# Fitting a nanobody to a hydrophobic site on a NUDIX protein

A surface of aromatic and aliphatic side chains, bordered by charged residues and exposed backbone, poses two chemical problems. A binder must cover the nonpolar groups closely, and it must supply partners for any polar groups that it shields from water. The target here, a NUDIX domain-containing protein from Gammaproteobacteria, presents such a surface to a nanobody (VHH). Every structure and binding effect described below is computed rather than measured.

Target sequence: MLQQLCERLSRYKPPASPVDAAVLIALTREPVPRVILTRRAGHMNTHAGEVAFPGGKCDAADLSVVGTALREAHEEIGLSPKEVKIIGELGVFTSRVGLKVKPIVGLLETMPELTGNPDEIDSIFTVPLDFFLQQPPSYDHKIKFMGVNVSVPSFNYEGYVIWGLTGYMIVELLRRVYDAEIDWRWPNPLKK

Starting nanobody: QVQLVESGGGMVQPGGSLRLSCAASGFTFSDYDMSWVRRAPGKGPEWVSTILEDGSDSDYADSVKGRFTISRDNAKNTLYLQMNSLKPEDTALYYCAKHEGYSFPPSLYWGQGTQVTVSS

Co-folded model of the target and the binder:
């Protein structure tokens, strides 16, 4: 899995687009890579309890989108930029509030000890990428959208619910590098 | 430039029917999921229905399920909403909405809306 992932990403050049924010899709250097994810602290003003990649808005002092992703990962989970080899990127995604978010894909040289910033992160976990290939999304997760409850696709990993833009970025990565066929659609998960 | 122009609104009595249309231009219509959203007087936006880019599947808010039918004609770049068994509670400004690509939940681009008024 790792070799094909690196080869496919090295050949992918997404169109240039404006970028407001970046996330780091950090992968372990293993035959079946594991992706690093966080759960946001419950006391935060926005996105409390959500599973997300490390990341945030571009700062005026950032020299690049890659720099944003690495800075935010360092601040949020203590991941040193020196431990990350950038292996590619995905196209730009649009958040619920209209922010243009670019995922940056990095490979860890070694698996460091990670320390979450307790003001922002309540836990750090990893998921093997083949989990997402072997387990189809569930449509049991419900959110309120424009006054109504809707059933949306999610992955459930050890009690973590991975949905929304985070889930979509994972799905797009796997579609790009493994030609994965994953049922990730809005809003109407088939009523079944 | 993206343009969404809704039409087909009007006044009807309870139990009546209307068919809304949305003419789309400025983007490749068949590449995008589309929605209807409504805004009743004094209330926030309410999702009504969504249809996939190829028309293969659709869903509805519980409040309209069984009464409303969303459809699209990709050859004509047109989105439709057939509204049957209309109730006074369906009175609202109805918007055609384009889903932004690579967004989840969708970030929506809205048209200007068409008024539907259900009253005796």
């Amino acid at each position: 899995m790792l070799q094909q992932l690196c080869e496919r990403l090295s050949r992918y050049k997404p169109p240039a687009s404006p970028v407001d924010a970046a996330v780091l899709i950090a992968l372990t250097r293993e035959p079946v890579p594991r992706v690093i994810l966080t759960r946001r602290a419950g006391h935060m003003n926005t996105h409390a309890g959500e599973v997300a990649f490390p990341g945030g808005k571009c700062d005026a002092a950032d020299l690049s989108v890659v720099g944003t992703a690495l800075r935010e990962a360092h601040e949020e989970i203590g991941l040193s930029p020196k431990e990350v080899k950038i292996i590619g990127e995905l196209g730009v995604f649009t958040s619920r509030v209209g922010l243009k978010v670019k995922p940056i894909v990095g490979l860890l040289e070694t698996m460091p000890e990670l320390t979450g910033n307790p003001d922002e992160i309540d836990s750090i976990f990893t998921v093997p990428l083949d989990f997402f290939l072997q387990q189809p999304p569930s449509y049991d997760h419900k959110i309120k959208f424009m006054g109504v409850n809707v059933s949306v696709p999610s992955f459930n990993y050890e009690g973590y619910v991975i949905w929304g833009l985070t889930g979509y970025m994972i799905v797009e990565l796997l579609r790009r590098v493994y030609d994965a066929e994953i049922d990730w659609r809005w809003p109407n998960p088939l009523k079944k | 430039q993206v343009q969404l122009v809704e039409s087909g609104g009007g006044m009807v009595q309870p139990g009546g029917s209307l068919r809304l249309s949305c003419a789309a231009s400025g983007f490749t219509f068949s590449d995008y999921d589309m929605s209807w959203v409504r805004r009743a007087p004094g209330k926030g936006p309410e999702w009504v229905s969504t249809i996939l880019e190829d028309g293969s599947d659709s869903d509805y808010a519980d409040s309209v399920k069984g009464r409303f039918t969303i459809s699209r004609d990709n050859a004509k770049n047109t989105l439709y909403l057939q509204m049957n068994s209309l109730k006074p509670e369906d009175t609202a400004l109805y918007y055609c909405a384009k889903h932004e690509g690579y967004s989840f939940p969708p970030s929506l681009y809205w048209g200007q809306g068409t008024q539907v008024t259900v009253s005796s």

Residues are numbered sequentially along each chain, not by an antibody scheme. The starting nanobody meets the target through its framework and two complementarity-determining loops, CDR2 and CDR3. Each mutant is made from, and compared with, the best design so far, called the incumbent.

## The CDR3 tip

The first mutant carries F104D in CDR3, and predicted affinity falls sharply. Binder Phe104 lies among target Val152, Pro153, Gly164, Tyr168, Trp184, Arg185 and Trp186, with a main-chain hydrogen bond to target Leu165. With aspartate there, no reliable complex emerges. The likely cause is that a short, charged side chain cannot fill the space of the ring and is costly to strip of water. The starting design remains the incumbent.

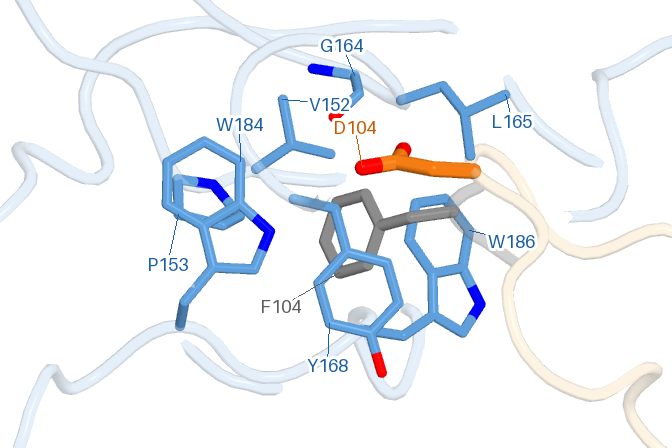
F104D among target Val152, Pro153, Tyr168, Trp184 and Trp186, with the old side chain gray, the new one orange and target residues blue. These views use one predicted model apiece and draw its polar contacts as dashes; the text follows the consensus of the predictions, so the two can differ.

Combining Y102F with P106A gives a large predicted loss. In the incumbent, Tyr102 rests against target Phe93, Tyr168 and Glu172, while binder Pro106 touches target Phe145 and Trp186. The mutant cannot be placed with confidence. Either the missing hydroxyl or the loss of proline's rigid ring could be responsible, and neither mutation is kept.

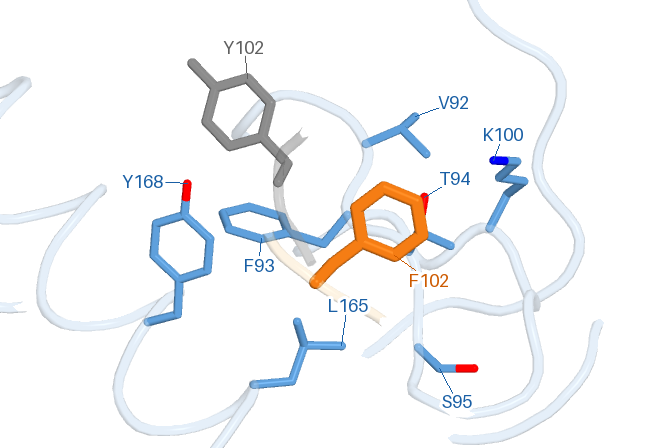
Y102F, overlaid on the earlier design's pose, near target Phe93, Thr94 and Tyr168.

Y102V together with F104K is expected to reduce affinity greatly. Both aromatic rings disappear from the loop tip, and no dependable binding mode remains. Lysine, like aspartate, would bring a charge into the largely nonpolar surroundings of binder position 104, although its effect cannot be separated from that of the valine. The incumbent stands.

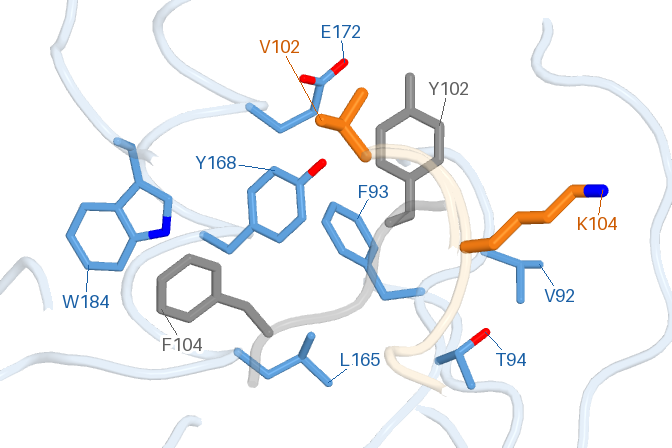
F104K and Y102V, superimposed on the earlier design's pose, with target Phe93, Leu165, Tyr168 and Trp184.

## The CDR2 edge and the CDR3 flanks

With D57W in CDR2 and P106V in CDR3, predicted affinity falls steeply. Binder Asp57 originally touches target Leu190, but the mutant's contacts are too uncertain to describe. This is the second rejected pair to replace binder Pro106, which suggests that the proline helps shape CDR3, though the bulky tryptophan may also interfere.

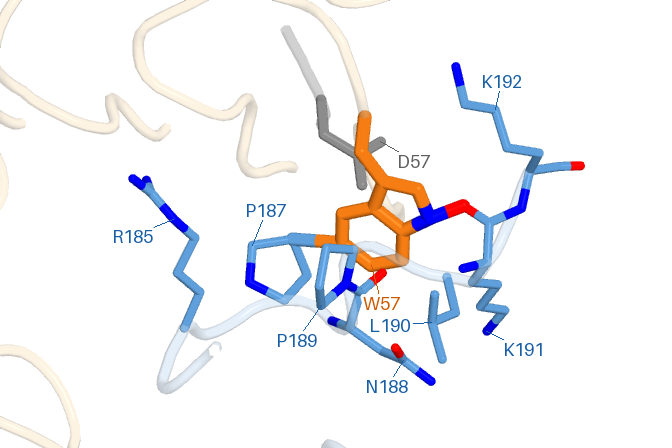
D57W beside target Arg185 and the segment from Pro187 to Lys192.

D57E alone leaves predicted affinity essentially unchanged. Glutamate keeps the negative charge and reaches one methylene farther, exchanging the contact with target Leu190 for a hydrogen bond to target Asn188. The trade appears to be even, so the incumbent retains Asp57.

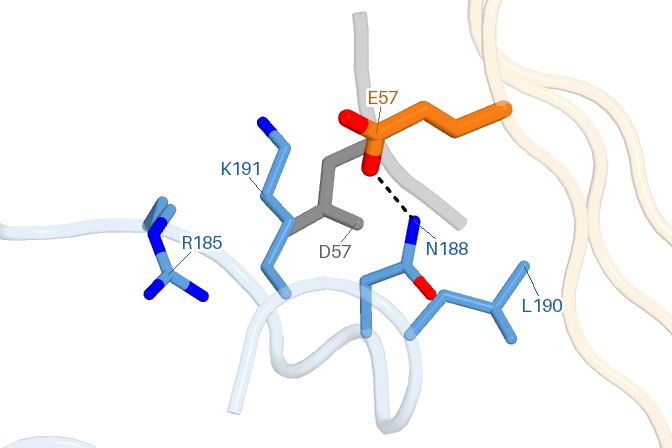
D57E with target Arg185, Asn188, Leu190 and Lys191.

The CDR3 pair H99A and S103A produces a large predicted loss and is set aside. Binder His99 leans on target Trp186, and binder Ser103 on target Thr94. Trimming both to methyl groups leaves no convincing complex, so at least one probably supports the interface or the conformation of the loop.

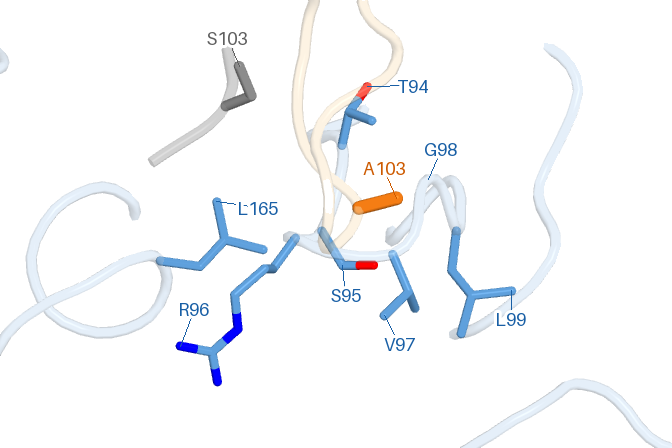
S103A, laid onto the earlier design's pose, near target Thr94, Ser95, Arg96 and Leu165.

When D57N is combined with Y102G, predicted affinity rises. Binder Asn57 hydrogen-bonds to the backbone of target Asn188 and Lys191, in place of the old contact with Leu190. An amide can donate hydrogen bonds as well as accept them, which may suit this loop better than a carboxylate does. Binder Gly102 gives up the tyrosine's packing and only grazes target Tyr168.

The wider interface also shifts. Binder Trp47 and Thr50 now reach target Trp186, and binder Glu53 forms a salt bridge with target Arg185. Meanwhile, binder Ser103 leaves target Thr94, and binder Phe104 loses its contact with target Gly164 and its hydrogen bond to target Leu165. Neither mutation can be credited alone, and both pass into the new incumbent.

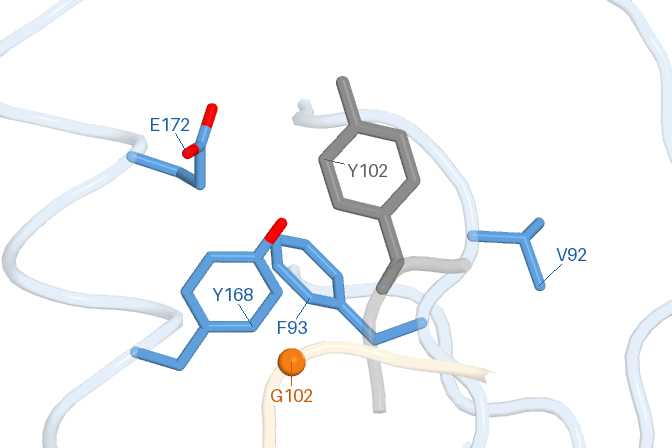
Y102G next to target Val92, Phe93, Tyr168 and Glu172.

## Around target Arg185 and Trp186

E53A in CDR2 with P105Y in CDR3 is expected to reduce affinity severely. Alanine cannot make the salt bridge to target Arg185, and tyrosine replaces a compact proline that sits against target Ile143 and Phe145. The mutant has no well-defined position on the target. Lost charge pairing, crowding and a looser loop are all plausible causes, and the incumbent is retained.

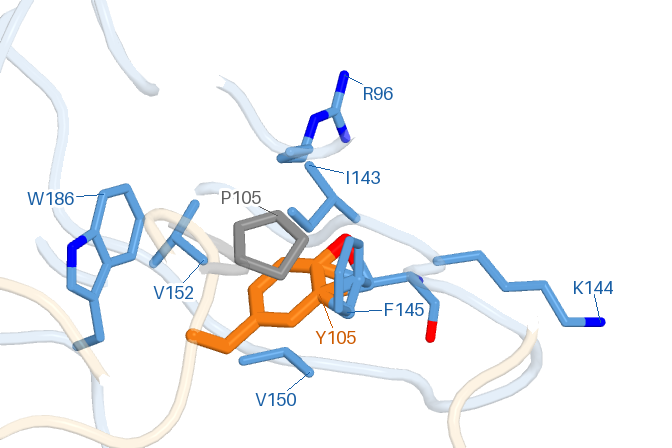
P105Y among target Arg96, Ile143, Phe145 and Trp186.

For T50Y in CDR2 plus F104N, the result is a large predicted loss. The incumbent's Thr50 contacts target Trp186 and Pro187, and its Phe104 contacts target Pro153 and Trp184 through Trp186. No trustworthy arrangement replaces these, and the pair is dropped. Asparagine is neutral, so binder position 104 may need nonpolar bulk as well as freedom from charge, but the much larger residue at position 50 could also be at fault.

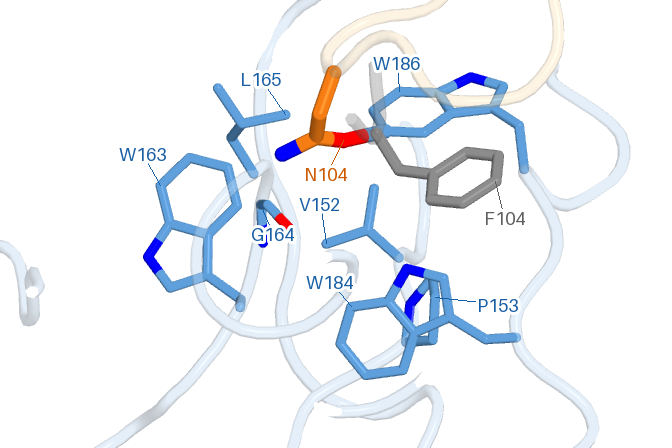
F104N surrounded by target Val152, Pro153, Trp163, Trp184 and Trp186.

## The strand around target Thr94

G101T, a single mutation in CDR3, brings a predicted gain. The glycine only brushes target Thr94, and the threonine makes no persistent target contact. Its neighbors change, however: binder Gly102 forms a main-chain hydrogen bond with target Thr94, binder Ser103 returns to that same residue, and binder Phe104 regains target Gly164. Contacts from binder Ser103, Pro106 and Ser107 to target Leu165, Trp186 and Arg96, respectively, are lost.

Threonine is branched and permits fewer backbone conformations than glycine, so it may act indirectly by aligning the loop with the target strand. This mutant becomes the incumbent.

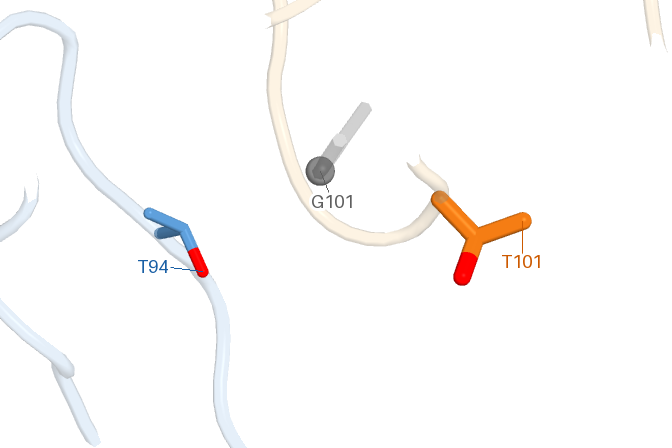
G101T and target Thr94.

Together, E53D in CDR2 and S107K in CDR3 are expected to enhance affinity. The shorter Asp53 preserves the binder's salt bridge to target Arg185. Binder Lys107 extends to target Gly98, whereas the serine had only marginal contact with target Thr94. Binder Pro106 also recovers target Trp186, while binder Phe104 loses target Tyr168. The longer reach of lysine may help, but the two effects are not isolated. Both mutations are carried forward.

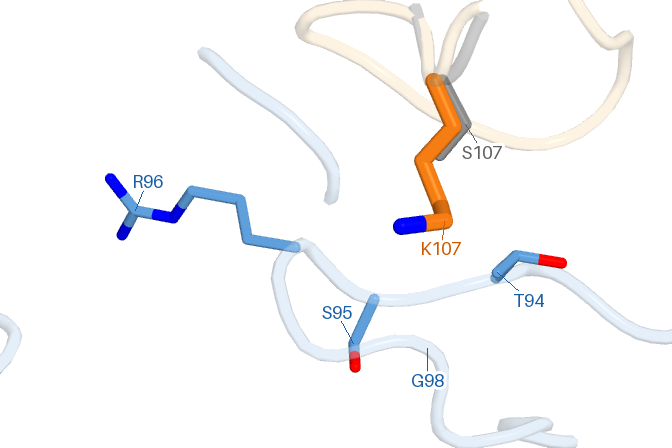
S107K beside target Thr94, Ser95, Arg96 and Gly98.

With S103K, predicted affinity falls drastically. Binder Ser103 fits against target Thr94, and the lysine mutant yields no credible complex. A long, charged side chain probably cannot be accommodated where the loop runs so close to the strand, even though one is accepted at binder position 107. Serine stays.

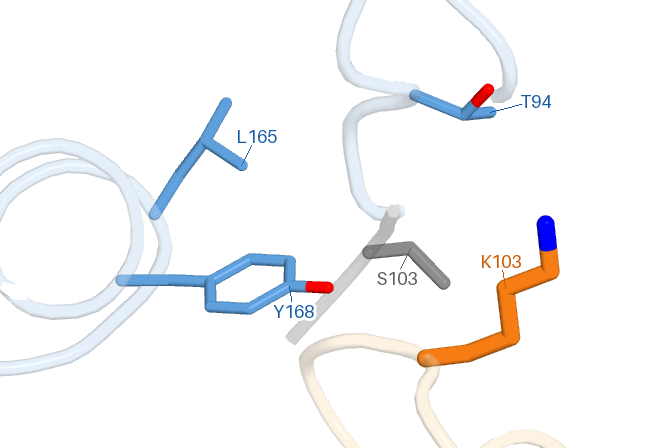
S103K with target Thr94, Leu165 and Tyr168.

## The target's C-terminal loop

Two CDR2 mutations, N57P and D59S, lead to a large predicted loss. Binder Asn57 touches target Pro187 and hydrogen-bonds to the backbone of target Asn188 and Lys191. Proline has no hydrogen-bond donor and makes no lasting contact here. Binder Ser59 still meets target Pro187, as the aspartate did, so suspicion falls mainly on position 57.

Farther away, binder Leu52, Gly102 and Leu108 lose their respective interactions with target Pro187, Tyr168 and Met146. New contacts from binder Pro45 to target Met146 and from binder Glu100 to target Thr94 apparently do not compensate. The incumbent is unchanged.

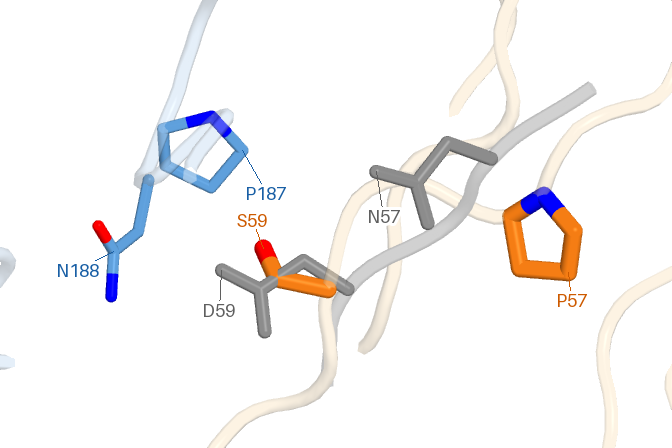
N57P and D59S near target Pro187 and Asn188, with the old binder laid onto the new pose.

## Between target Thr94 and Tyr168

D53T paired with S103R is expected to reduce affinity markedly, and neither is adopted. No secure binding mode is found. Threonine removes the charge that pairs with target Arg185, while arginine puts a long cation where serine met target Thr94. The S103K result suggests that the arginine could be enough to explain the loss.

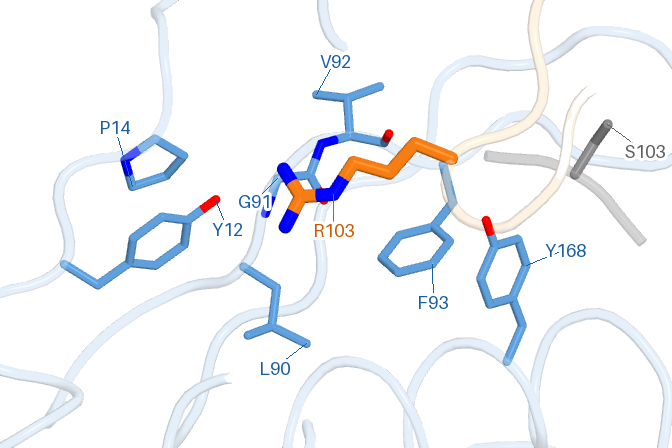
S103R, overlaid on the earlier design's pose, near target Val92, Phe93 and Tyr168.

After G102S in CDR3, predicted affinity falls. Serine keeps the main-chain hydrogen bond to target Thr94 and adds contact with target Phe93, and binder Pro106 gains target Phe145. However, the hydrogen bond from the backbone of binder residue 102 to target Tyr168 disappears. The starting design accommodates tyrosine here, so size alone is an unlikely explanation. In the present loop, glycine may allow a backbone geometry worth more than the added packing, and it is kept.

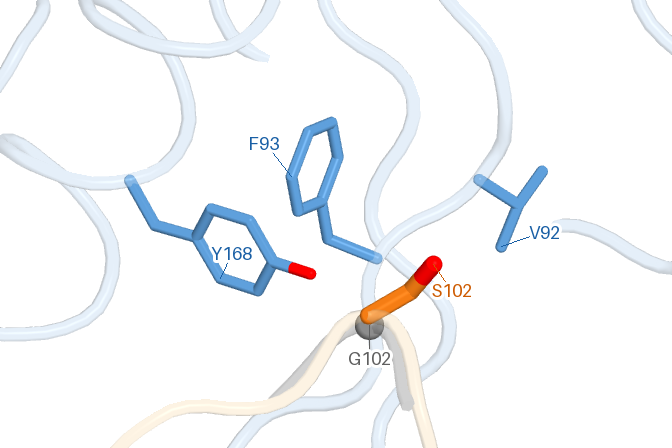
G102S beside target Val92, Phe93 and Tyr168.

The CDR3 combination G102F and L108K shows a large predicted loss and is rejected. Its placement on the target is unresolved. Phenylalanine may disturb the backbone hydrogen bonds that binder Gly102 makes to target Thr94 and Tyr168. Lysine, in turn, introduces a charge where binder Leu108 covers the nonpolar target residues Phe145 and Met146.

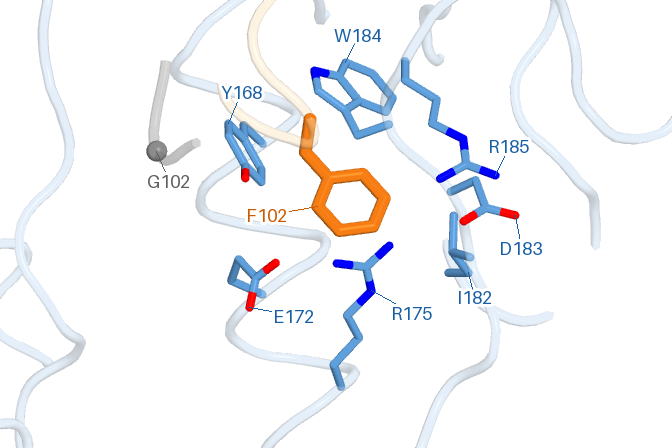
G102F, superimposed on the earlier design's pose, with target Tyr168, Glu172, Arg175 and Trp184.

## The interface as a whole

The best design of the series carries E53D, D57N, G101T, Y102G and S107K. Its predicted affinity is far higher than that of the starting nanobody, and its interface is modelled with confidence.

Final nanobody: QVQLVESGGGMVQPGGSLRLSCAASGFTFSDYDMSWVRRAPGKGPEWVSTILDDGSNSDYADSVKGRFTISRDNAKNTLYLQMNSLKPEDTALYYCAKHETGSFPPKLYWGQGTQVTVSS

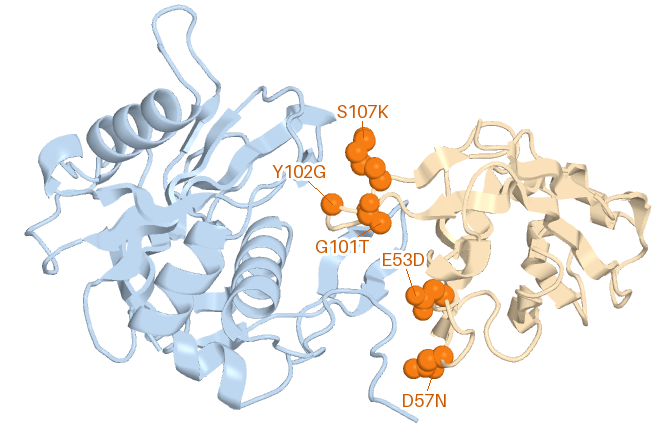
The whole final complex, with the target pale blue, the binder pale orange and side chains that differ from the start as orange spheres.

The predictions favor a nonpolar center. Binder Phe104 occupies the hollow lined by target Val152, Pro153, Trp184 and Trp186, with binder His99, Pro105 and Pro106 covering adjacent surface. Binder Val37, Trp47, Leu108 and Trp110 gather around target Met146. Of all these binder positions, only 104 is probed by a single mutation.

At the edge, the favored chemistry is polar. Acidic residues at binder positions 33 and 53 pair with target Arg185, and an amide at position 57 engages the backbone of target Asn188 and Lys191. Along the strand at target Thr94, the preferred binder loop has threonine at 101, glycine at 102 and a small serine at 103, with lysine accepted at 107.

The predictions argue most directly against a charge in place of binder Phe104, a long cation at 103 and, less strongly, serine in place of Gly102. On the weaker evidence of paired mutations, they also discourage replacing the CDR3 prolines, removing the acid at 53, placing proline at 57 or introducing a charge at 108.